# Substitutions in a minibinder against 3-isopropylmalate dehydratase

The starting design is a three-helix, 71-residue minibinder that rests mainly its first and third helices against 3-isopropylmalate dehydratase from Burkholderiales.

Target sequence: MLGNDIPHDGVVMPYDLITTKVRDPELLVPHLFEAIDSTLLERLKPGDFIVAGRNFLCGKAHNQGLIAMKALQLRIICESMPFRSFRGAIGLAVPSLVGCVGITDFLSSGDDIEADFESGRIVKLATGESKDFPPISPEIKTIVAQGGMRGMLTRWLEDHPERRIPA

Starting design: SKEFEKFLKDNAKEFMGMYFNVFGVKLDEELFIKAAVRHFKEFMKNNGIKKLGDVPIDDIADILLEAHQEQ

Modelled complex:
């Protein structure tokens, strides 16, 4: 579980990888969250939730951290995210539930949870305790299910073959 | 580069307009085209690609995503 005002640059992802514009998940994943907690990466499992407070991924809207999170099959729950970063997360098909005010008071690191982003309901599995938060819109869910911007563009070009980039 | 800009105006802005509408925001087309041209040129230079048609579709999607995030 992470706190408030976690910037992307230098915190979620080291500056070196950002300034050299690395996009290869194999190069990015080993450094995810390294500045916050160097042991966090090895404890993450596919499908885990990254829980954060306000302004998760603040600062400049860079995507290297999100590329790594997608490769690790992570999902995001936060109190808020800057809109530019949120559009990046959805475009990279990282499932993200935002607007979850009080989530960092409700959950503790390592909690097993069930989260339904369509309803906004989050359940602590150990106790059955639940809270409801603003749901993800159906349109955004569809984008994530299609694989984000890559999936949308591929599908759009299949439906509009006349729009393909000329050789 | 004027050919790239025309191509983006004719094709990519319609696609990106649909993306912006999902979030309930309006695309500033001029700013998007300028950003997209800059990102495409940088990507092509860094990867030795001389024709826009040689850029893989997944990289095009990534570039469009990065360009729109400037707004």
């Amino acid at each position: 579980m992470l706190g408030n005002d976690i910037p992307h640059d230098g915190v979620v992802m080291p500056y070196d990888l950002i300034t050299t514009k690395v996009r290869d998940p194999e190069l990015l994943v080993p450094h995810l969250f390294e500045a916050i907690d160097s042991t966090l990466l090895e404890r993450l499992k596919p499908g885990d939730f990254i829980v954060a407070g306000r302004n998760f991924l603040c600062g400049k809207a860079h995507n290297q951290g999100l590329i790594a999170m997608k490769a690790l099959q992570l999902r995001i729950i936060c109190e808020s995210m800057p809109f530019r970063s949120f559009r990046g997360a959805i475009g990279l098909a990282v499932p993200s539930l935002v607007g979850c005010v009080g989530i960092t008071d409700f959950l503790s690191s390592g909690d097993d949870i069930e989260a339904d982003f369509e309803s906004g309901r989050i359940v602590k599995l150990a106790t059955g305790e639940s809270k409801d938060f603003p749901p993800i819109s159906p349109e955004i869910k569809t984008i994530v299910a299609q694989g984000g911007m890559r999936g949308m563009l591929t599908r759009w070009l299949e439906d509009h073959p006349e729009r393909r980039i000329p050789a | 580069s004027k050919e790239f800009e025309k191509f983006l105006k004719d094709n990519a802005k319609e696609f990106m307009g649909m993306y912006f509408n999902v979030f309930g925001v309006k695309l500033d087309e001029e700013l998007f085209i300028k950003a997209a041209v800059r990102h495409f040129k940088e990507f092509m230079k860094n990867n030795g690609i001389k024709k826009l048609g040689d850029v893989p579709i997944d990289d095009i999607a990534d570039i469009l995503l990065e360009a729109h995030q400037e707004q």

Nothing has been assayed: every structure and every effect on binding is a model's prediction.

In the binder's first helix, Phe15, Met18 and Tyr19 cover a hydrophobic target surface that includes Met149, Leu153 and Trp156. Its third helix shares that surface and pairs acidic side chains with target Arg23 and Arg150, while the second reaches target Lys21. Each step is compared with the working design, the best so far, which changes only when a variant improves on it.

## Step 1: K41E, M44R, D59E and H68M

Binder Lys41 and Met44, in the second helix, make no lasting target contact. In the third, Asp59 grazes target Arg23 and His68 hydrogen-bonds to target Arg87. The variant is a keeper: it is predicted to bind better and becomes the working design.

Met68 lies against target Met149 and Leu153, while the other three gain no contacts. Extra hydrophobic burial may explain the gain, though no substitution is tested alone.

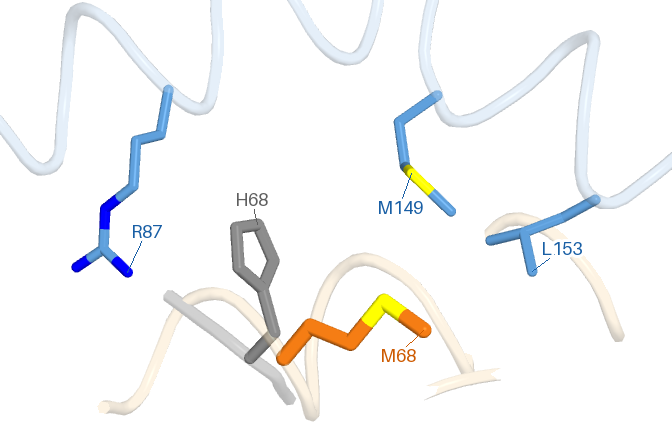
H68M, with the old side chain in gray, the new one in orange, and target Arg87, Met149 and Leu153 in blue. In every panel, a dashed line is a polar contact in that particular model; only those that persist from model to model count as bonds in the text.

## Step 2: F43W and L65I

Binder Phe43, in the second helix, brushes target Arg23; Leu65, in the third, meets target Gly91, Leu92, Met149 and Arg150. As modelled, the pair is a non-event for binding.

Trp43 remains peripheral, and Ile65 trades target Gly91 and Leu92 for Leu153. One hydrophobic contact may compensate for another.

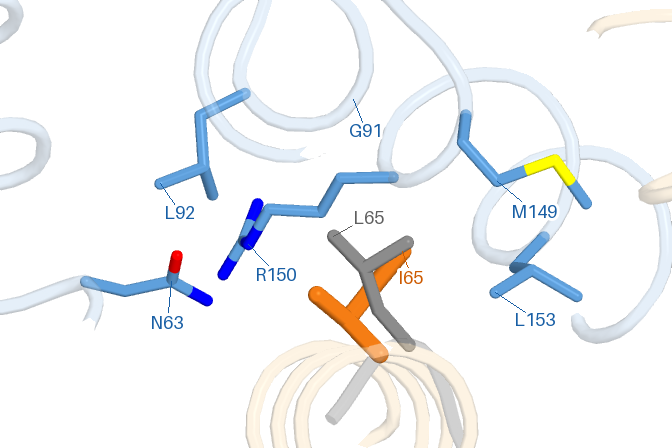
L65I among target Asn63, Gly91, Leu92, Met149, Arg150 and Leu153.

## Step 3: I57E and L65K

In the binder's third helix, Ile57 rests against target Leu157 and Arg164, and Leu65 sits by target Leu92 and Met149. The predicted effect of the change is a looser hold.

Glu57 forms a salt bridge with target Arg164 but approaches target Glu158, and Lys65 puts a charge among hydrophobic groups. Repulsion or the cost of shedding water could be responsible.

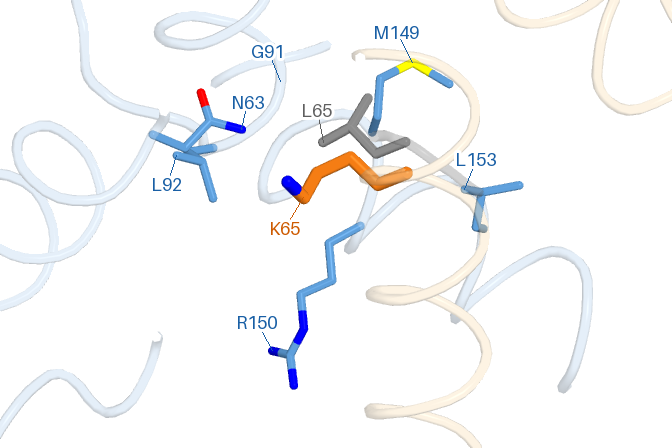
L65K near target Gly91, Leu92, Met149 and Arg150.

## Step 4: E59D and Q71E

Binder Glu59 skims target Arg23, and the terminal Gln71 skims target Arg84 and Arg87. With both replaced, the binder is expected to bind more loosely.

The shorter Asp59 loses touch with the target, and binder Glu70 loses its backbone hydrogen bond to target Arg84. These losses may outweigh a new salt bridge from binder Asp58 to target Arg150.

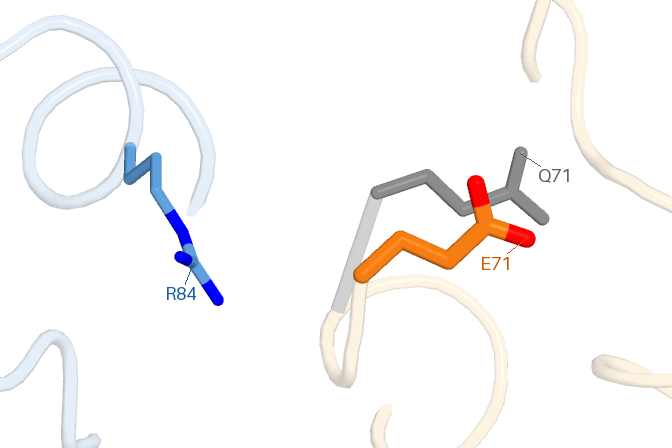
Q71E beside target Arg84.

## Step 5: F4D

Binder Phe4, early in the first helix, leans on target Ile165. Once F4D is introduced, the computed interaction persists at about the same strength.

Asp4 makes no lasting contact, but binder Asn11, Leu52 and Ile57 gain some. This edge of the interface seems able to readjust.

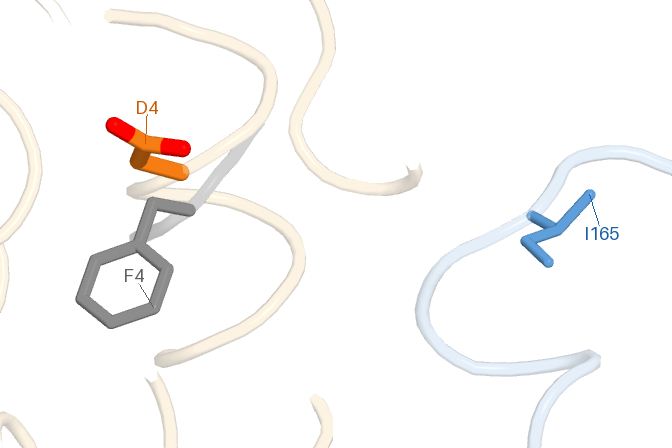
F4D beside target Ile165.

## Step 6: M18V, V25M, L52K and L65F

Binder Met18 covers target Met149, Met152, Leu153 and Trp156, and Leu65 adjoins target Leu92. In the binder's loops, Val25 meets target Phe83 and Arg87, and Leu52 meets target Ile165. This variant is one to drop, with worse predicted binding.

Val18 no longer reaches target Leu153 or Trp156, and both loop residues lose their packing, while Phe65 keeps most contacts. Reduced hydrophobic coverage is a plausible cause.

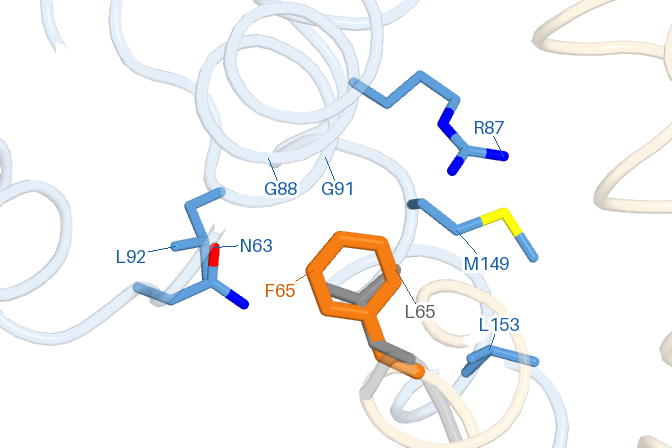
L65F near target Gly91, Leu92 and Met149.

## Step 7: F43T

Binder Phe43 has only glancing contact with target Arg23. By the model's account, F43T leaves binding about where it was.

Thr43 hydrogen-bonds to that arginine, but binder Leu65 and Met68 lose contact with target Arg150 and Met149 respectively, perhaps cancelling the benefit.

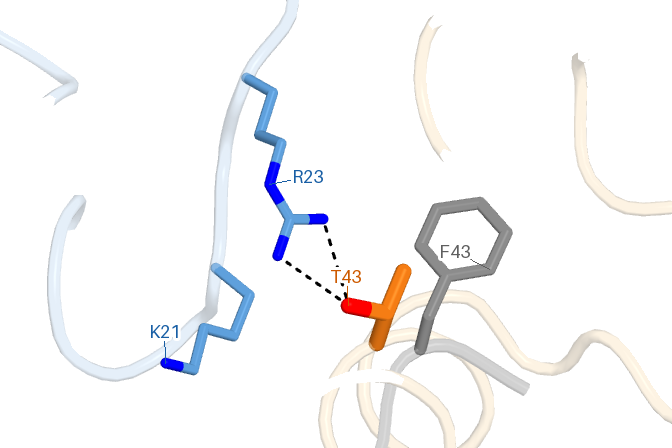
F43T beside target Lys21 and Arg23.

## Step 8: F23L, D58N, A61I and Q71D

Binder Phe23, in the first helix, lies against target Arg87 and Ile90, and Ala61, in the third, against target Leu153 and Thr154. Asp58 grazes target Arg150 and Thr154, and Gln71 target Arg84 and Arg87. The predicted hold after this change is far looser.

The binder cannot be placed reliably, so contacts offer no explanation. Crowding by isoleucine in a space that fitted alanine is one possibility.

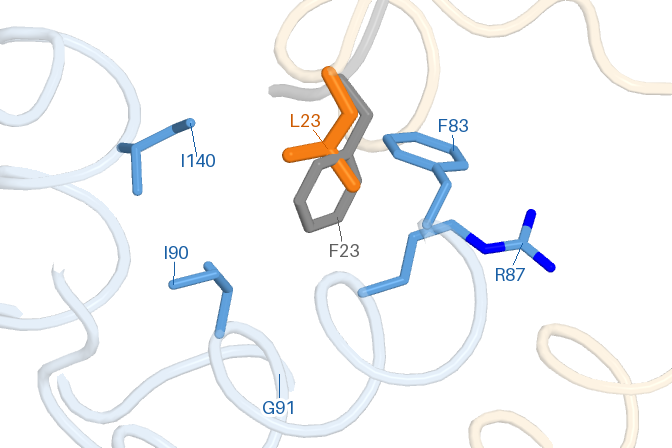
F23L with target Phe83, Arg87, Ile90, Gly91 and Ile140.

## Step 9: L52E and D58E

Binder Leu52 rests on target Ile165, and Asp58 lightly contacts target Arg150 and Thr154. With both substitutions, the binder is predicted to bind far more tightly, and the variant becomes the working design.

Glu52 still meets target Ile165, and Glu58 only brushes target Arg150, so the contacts do not explain the gain. Added negative charge may suit the arginine-rich surroundings.

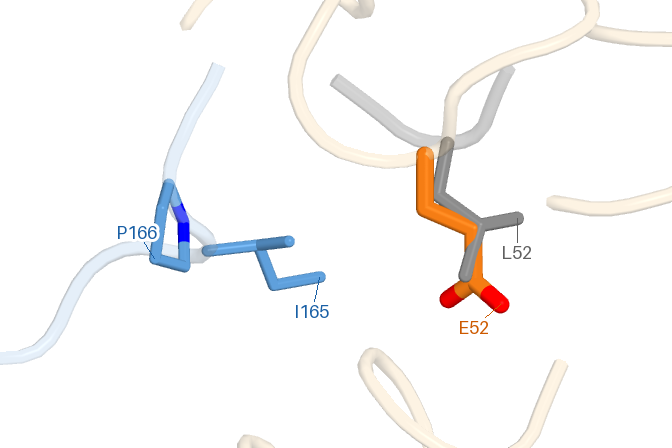
L52E beside target Ile165 and Pro166.

## Step 10: A35S

Binder Ala35, in the second helix, has no regular partner on the target. Once A35S is introduced, the modelled interaction is essentially unaltered.

Ser35 finds no partner either, which probably explains why its hydroxyl matters so little.

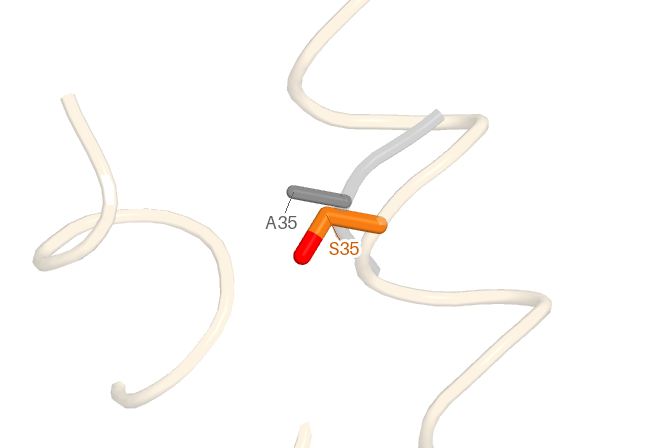
A35S, with no target residue near enough to draw.

## Step 11: F4M, D62A, L64Y and M68S

Binder Phe4 touches target Ile165. In the third helix, Asp62 forms a salt bridge with target Arg150, Leu64 meets target Leu153, and Met68 meets target Met149 and Leu153. The variant is dropped, as its predicted binding is far worse.

Met4 and Tyr64 keep their partners, but Ala62 gives up the salt bridge and Ser68 leaves the hydrophobic patch. Either loss could be costly, as could the bulk of tyrosine.

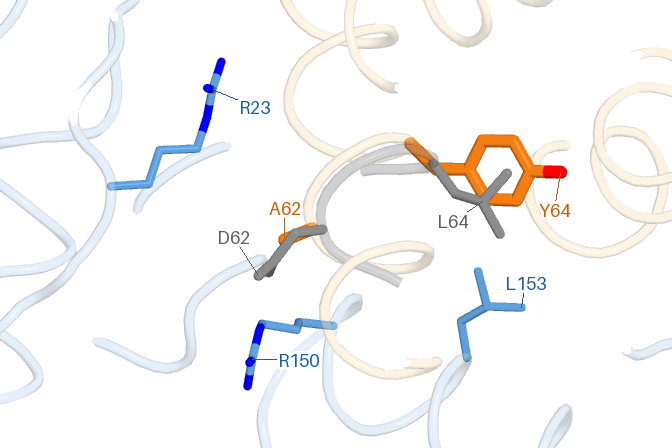
D62A and L64Y with target Arg23, Arg150 and Leu153.

## Step 12: L64D and Q69N

Binder Leu64 sits against target Leu153, and Gln69, near the end of the same helix, makes a backbone hydrogen bond to target Arg84. As computed, the pair is a large loss for binding.

No dependable bound arrangement emerges. Pressing a carboxylate against leucine is a likely penalty, though Q69N may contribute.

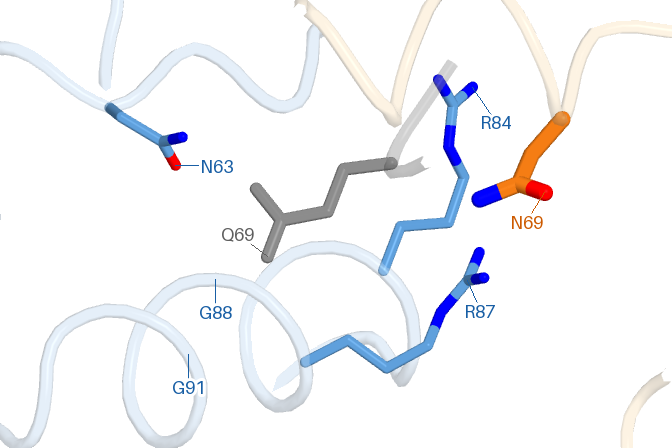
Q69N, overlaid on the working design's pose, with target Asn63, Arg84, Arg87, Gly88 and Gly91.

## Step 13: Y19W, E42R, E58D and E70Y

Binder Tyr19 hydrogen-bonds to target Arg87, and Glu42 pairs with target Lys21. Glu58 grazes target Arg150, and the Glu70 backbone bonds to target Arg84. The expected effect is a looser hold.

Trp19 keeps its packing but loses the hydrogen bond, and Arg42 faces a like charge in target Lys21. These costs probably exceed the value of a new hydrogen bond from Tyr70 to the backbone of target Ala61.

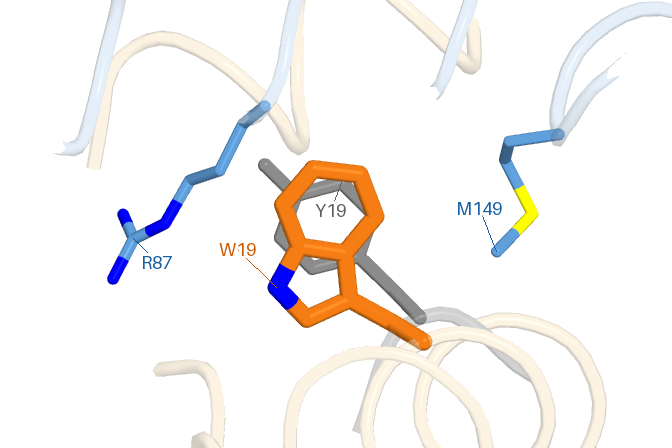
Y19W beside target Arg87 and Met149.

## Step 14: V22I and L65F

Binder Val22, in the first helix, meets target Ile143, Met149 and Met152; Leu65 meets target Gly91, Leu92, Met149 and Arg150. With both enlarged, the binder is predicted to bind much as before.

Ile22 keeps the same partners, and Phe65 exchanges target Arg150 for Gly88. Both sites appear to tolerate larger hydrophobic groups, suggesting that L65F was not the main problem in step 6.

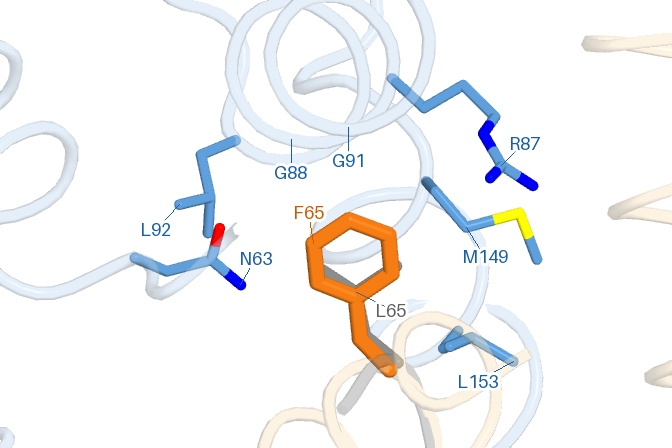
L65F near target Gly88, Gly91, Leu92 and Met149.

## Step 15: F43T

In the present working design, binder Phe43 makes no consistent target contact. Once F43T is introduced, the predicted interaction strengthens, and the substitution is carried forward.

Thr43 hydrogen-bonds to target Arg23, binder Asn46 to the backbone of target Thr20, and binder Gln69 to target Asn63. The threonine made the same bond without benefit in step 7, so its value may depend on the background, which now includes L52E and D58E.

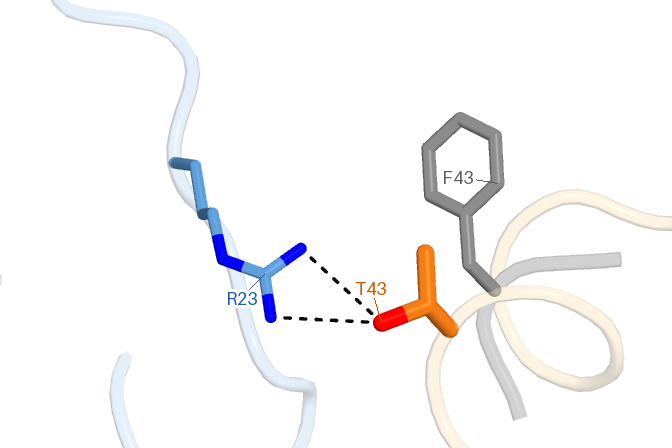
F43T beside target Arg23.

## Step 16: G53K

Binder Gly53, in the loop before the third helix, skims target Ile165, Pro166 and Ala167. The G53K variant is set aside, being predicted to bind worse.

Lys53 rests against target Ala167, so the contacts give no clear cause. The loop may need glycine's flexibility, or positive charge may be unwelcome here.

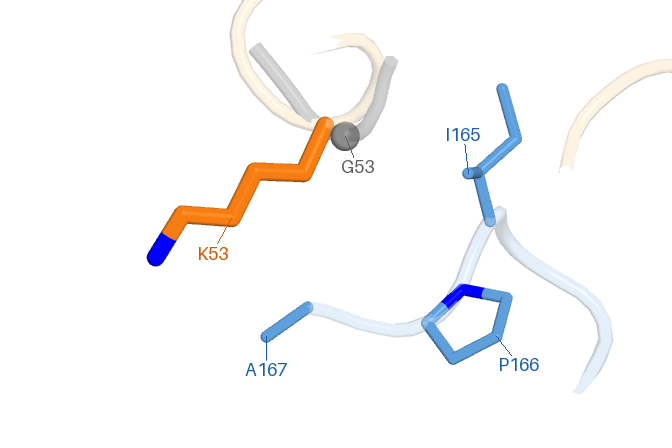
G53K with target Ile165, Pro166 and Ala167.

## Step 17: D54Y and D62W

Binder Asp54, in the same loop, brushes target Ala167. Asp62 touches target Arg23 and forms a salt bridge with target Arg150. In the model's view, the pair is a large loss for binding.

Tyr54 spreads over target Arg164, Ile165 and Pro166, and Trp62 reaches target Ile67 and Leu92. However, the salt bridge disappears, as does one between binder Glu14 and target Arg163. Added surface apparently cannot replace this charge pairing.

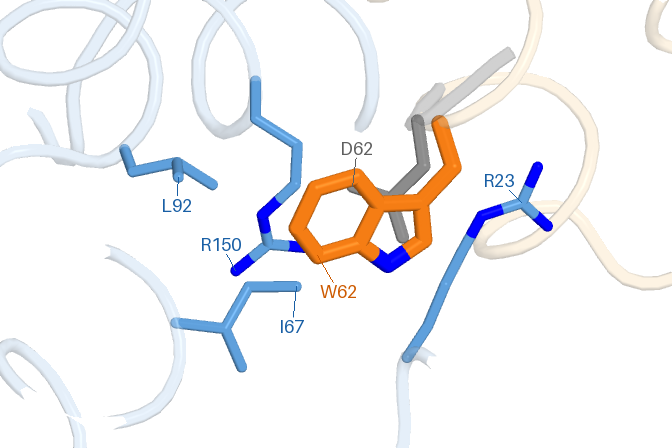
D62W among target Arg23, Ile67, Leu92 and Arg150.

## Step 18: V25E

Binder Val25, in the loop after the first helix, nestles against target Phe83 and Arg87. The computed effect of V25E is a looser hold.

Glu25 gains a salt bridge with target Arg87 but gives up valine's packing, and binder Tyr19 no longer lies against that arginine. The ion pair seems worth less than the nonpolar contact it displaces.

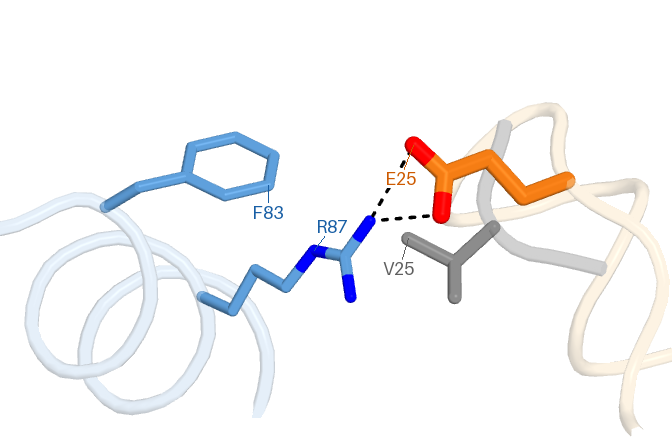
V25E beside target Phe83 and Arg87.

## The resulting design: K41E, F43T, M44R, L52E, D58E, D59E and H68M

The best design combines steps 1, 9 and 15 and is predicted to bind far better than the start, with a confidently modelled interface.

Final design: SKEFEKFLKDNAKEFMGMYFNVFGVKLDEELFIKAAVRHFEETRKNNGIKKEGDVPIEEIADILLEAMQEQ

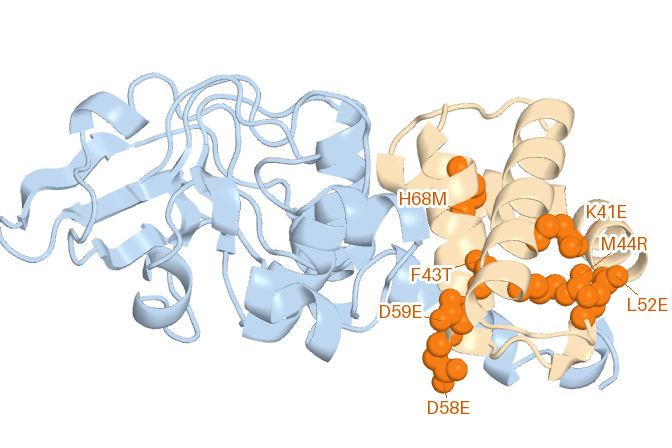
The whole final complex, with the target in pale blue, the binder in pale orange and side chains that differ from the start as orange spheres.

## What this target wants from a binder

The predictions favor a hydrophobic center. Binder Phe15, Met18, Val22, Ala61, Leu64, Leu65 and Met68 cover target Met149, Met152, Leu153 and Trp156, while binder Tyr19, Phe23 and Val25 gather around target Arg87. Binder positions 22 and 65 accept other hydrophobic side chains.

Around that center, they favor acidic and hydrogen-bonding partners for the target's basic residues: binder Glu42 for target Lys21, Asp62 for target Arg150, and Thr43, Glu59 and Glu66 for target Arg23. Glutamates at binder positions 52 and 58 are favored as a pair, and glycine is preferred to lysine at 53.

The predictions argue against charge at binder positions 25, 57, 64 and 65, against shrinking 18 or 68, and against removing the acids at 42 and 62. Of these warnings, only the one against glutamate at 25 rests on a single substitution; the others are inferred from combined changes.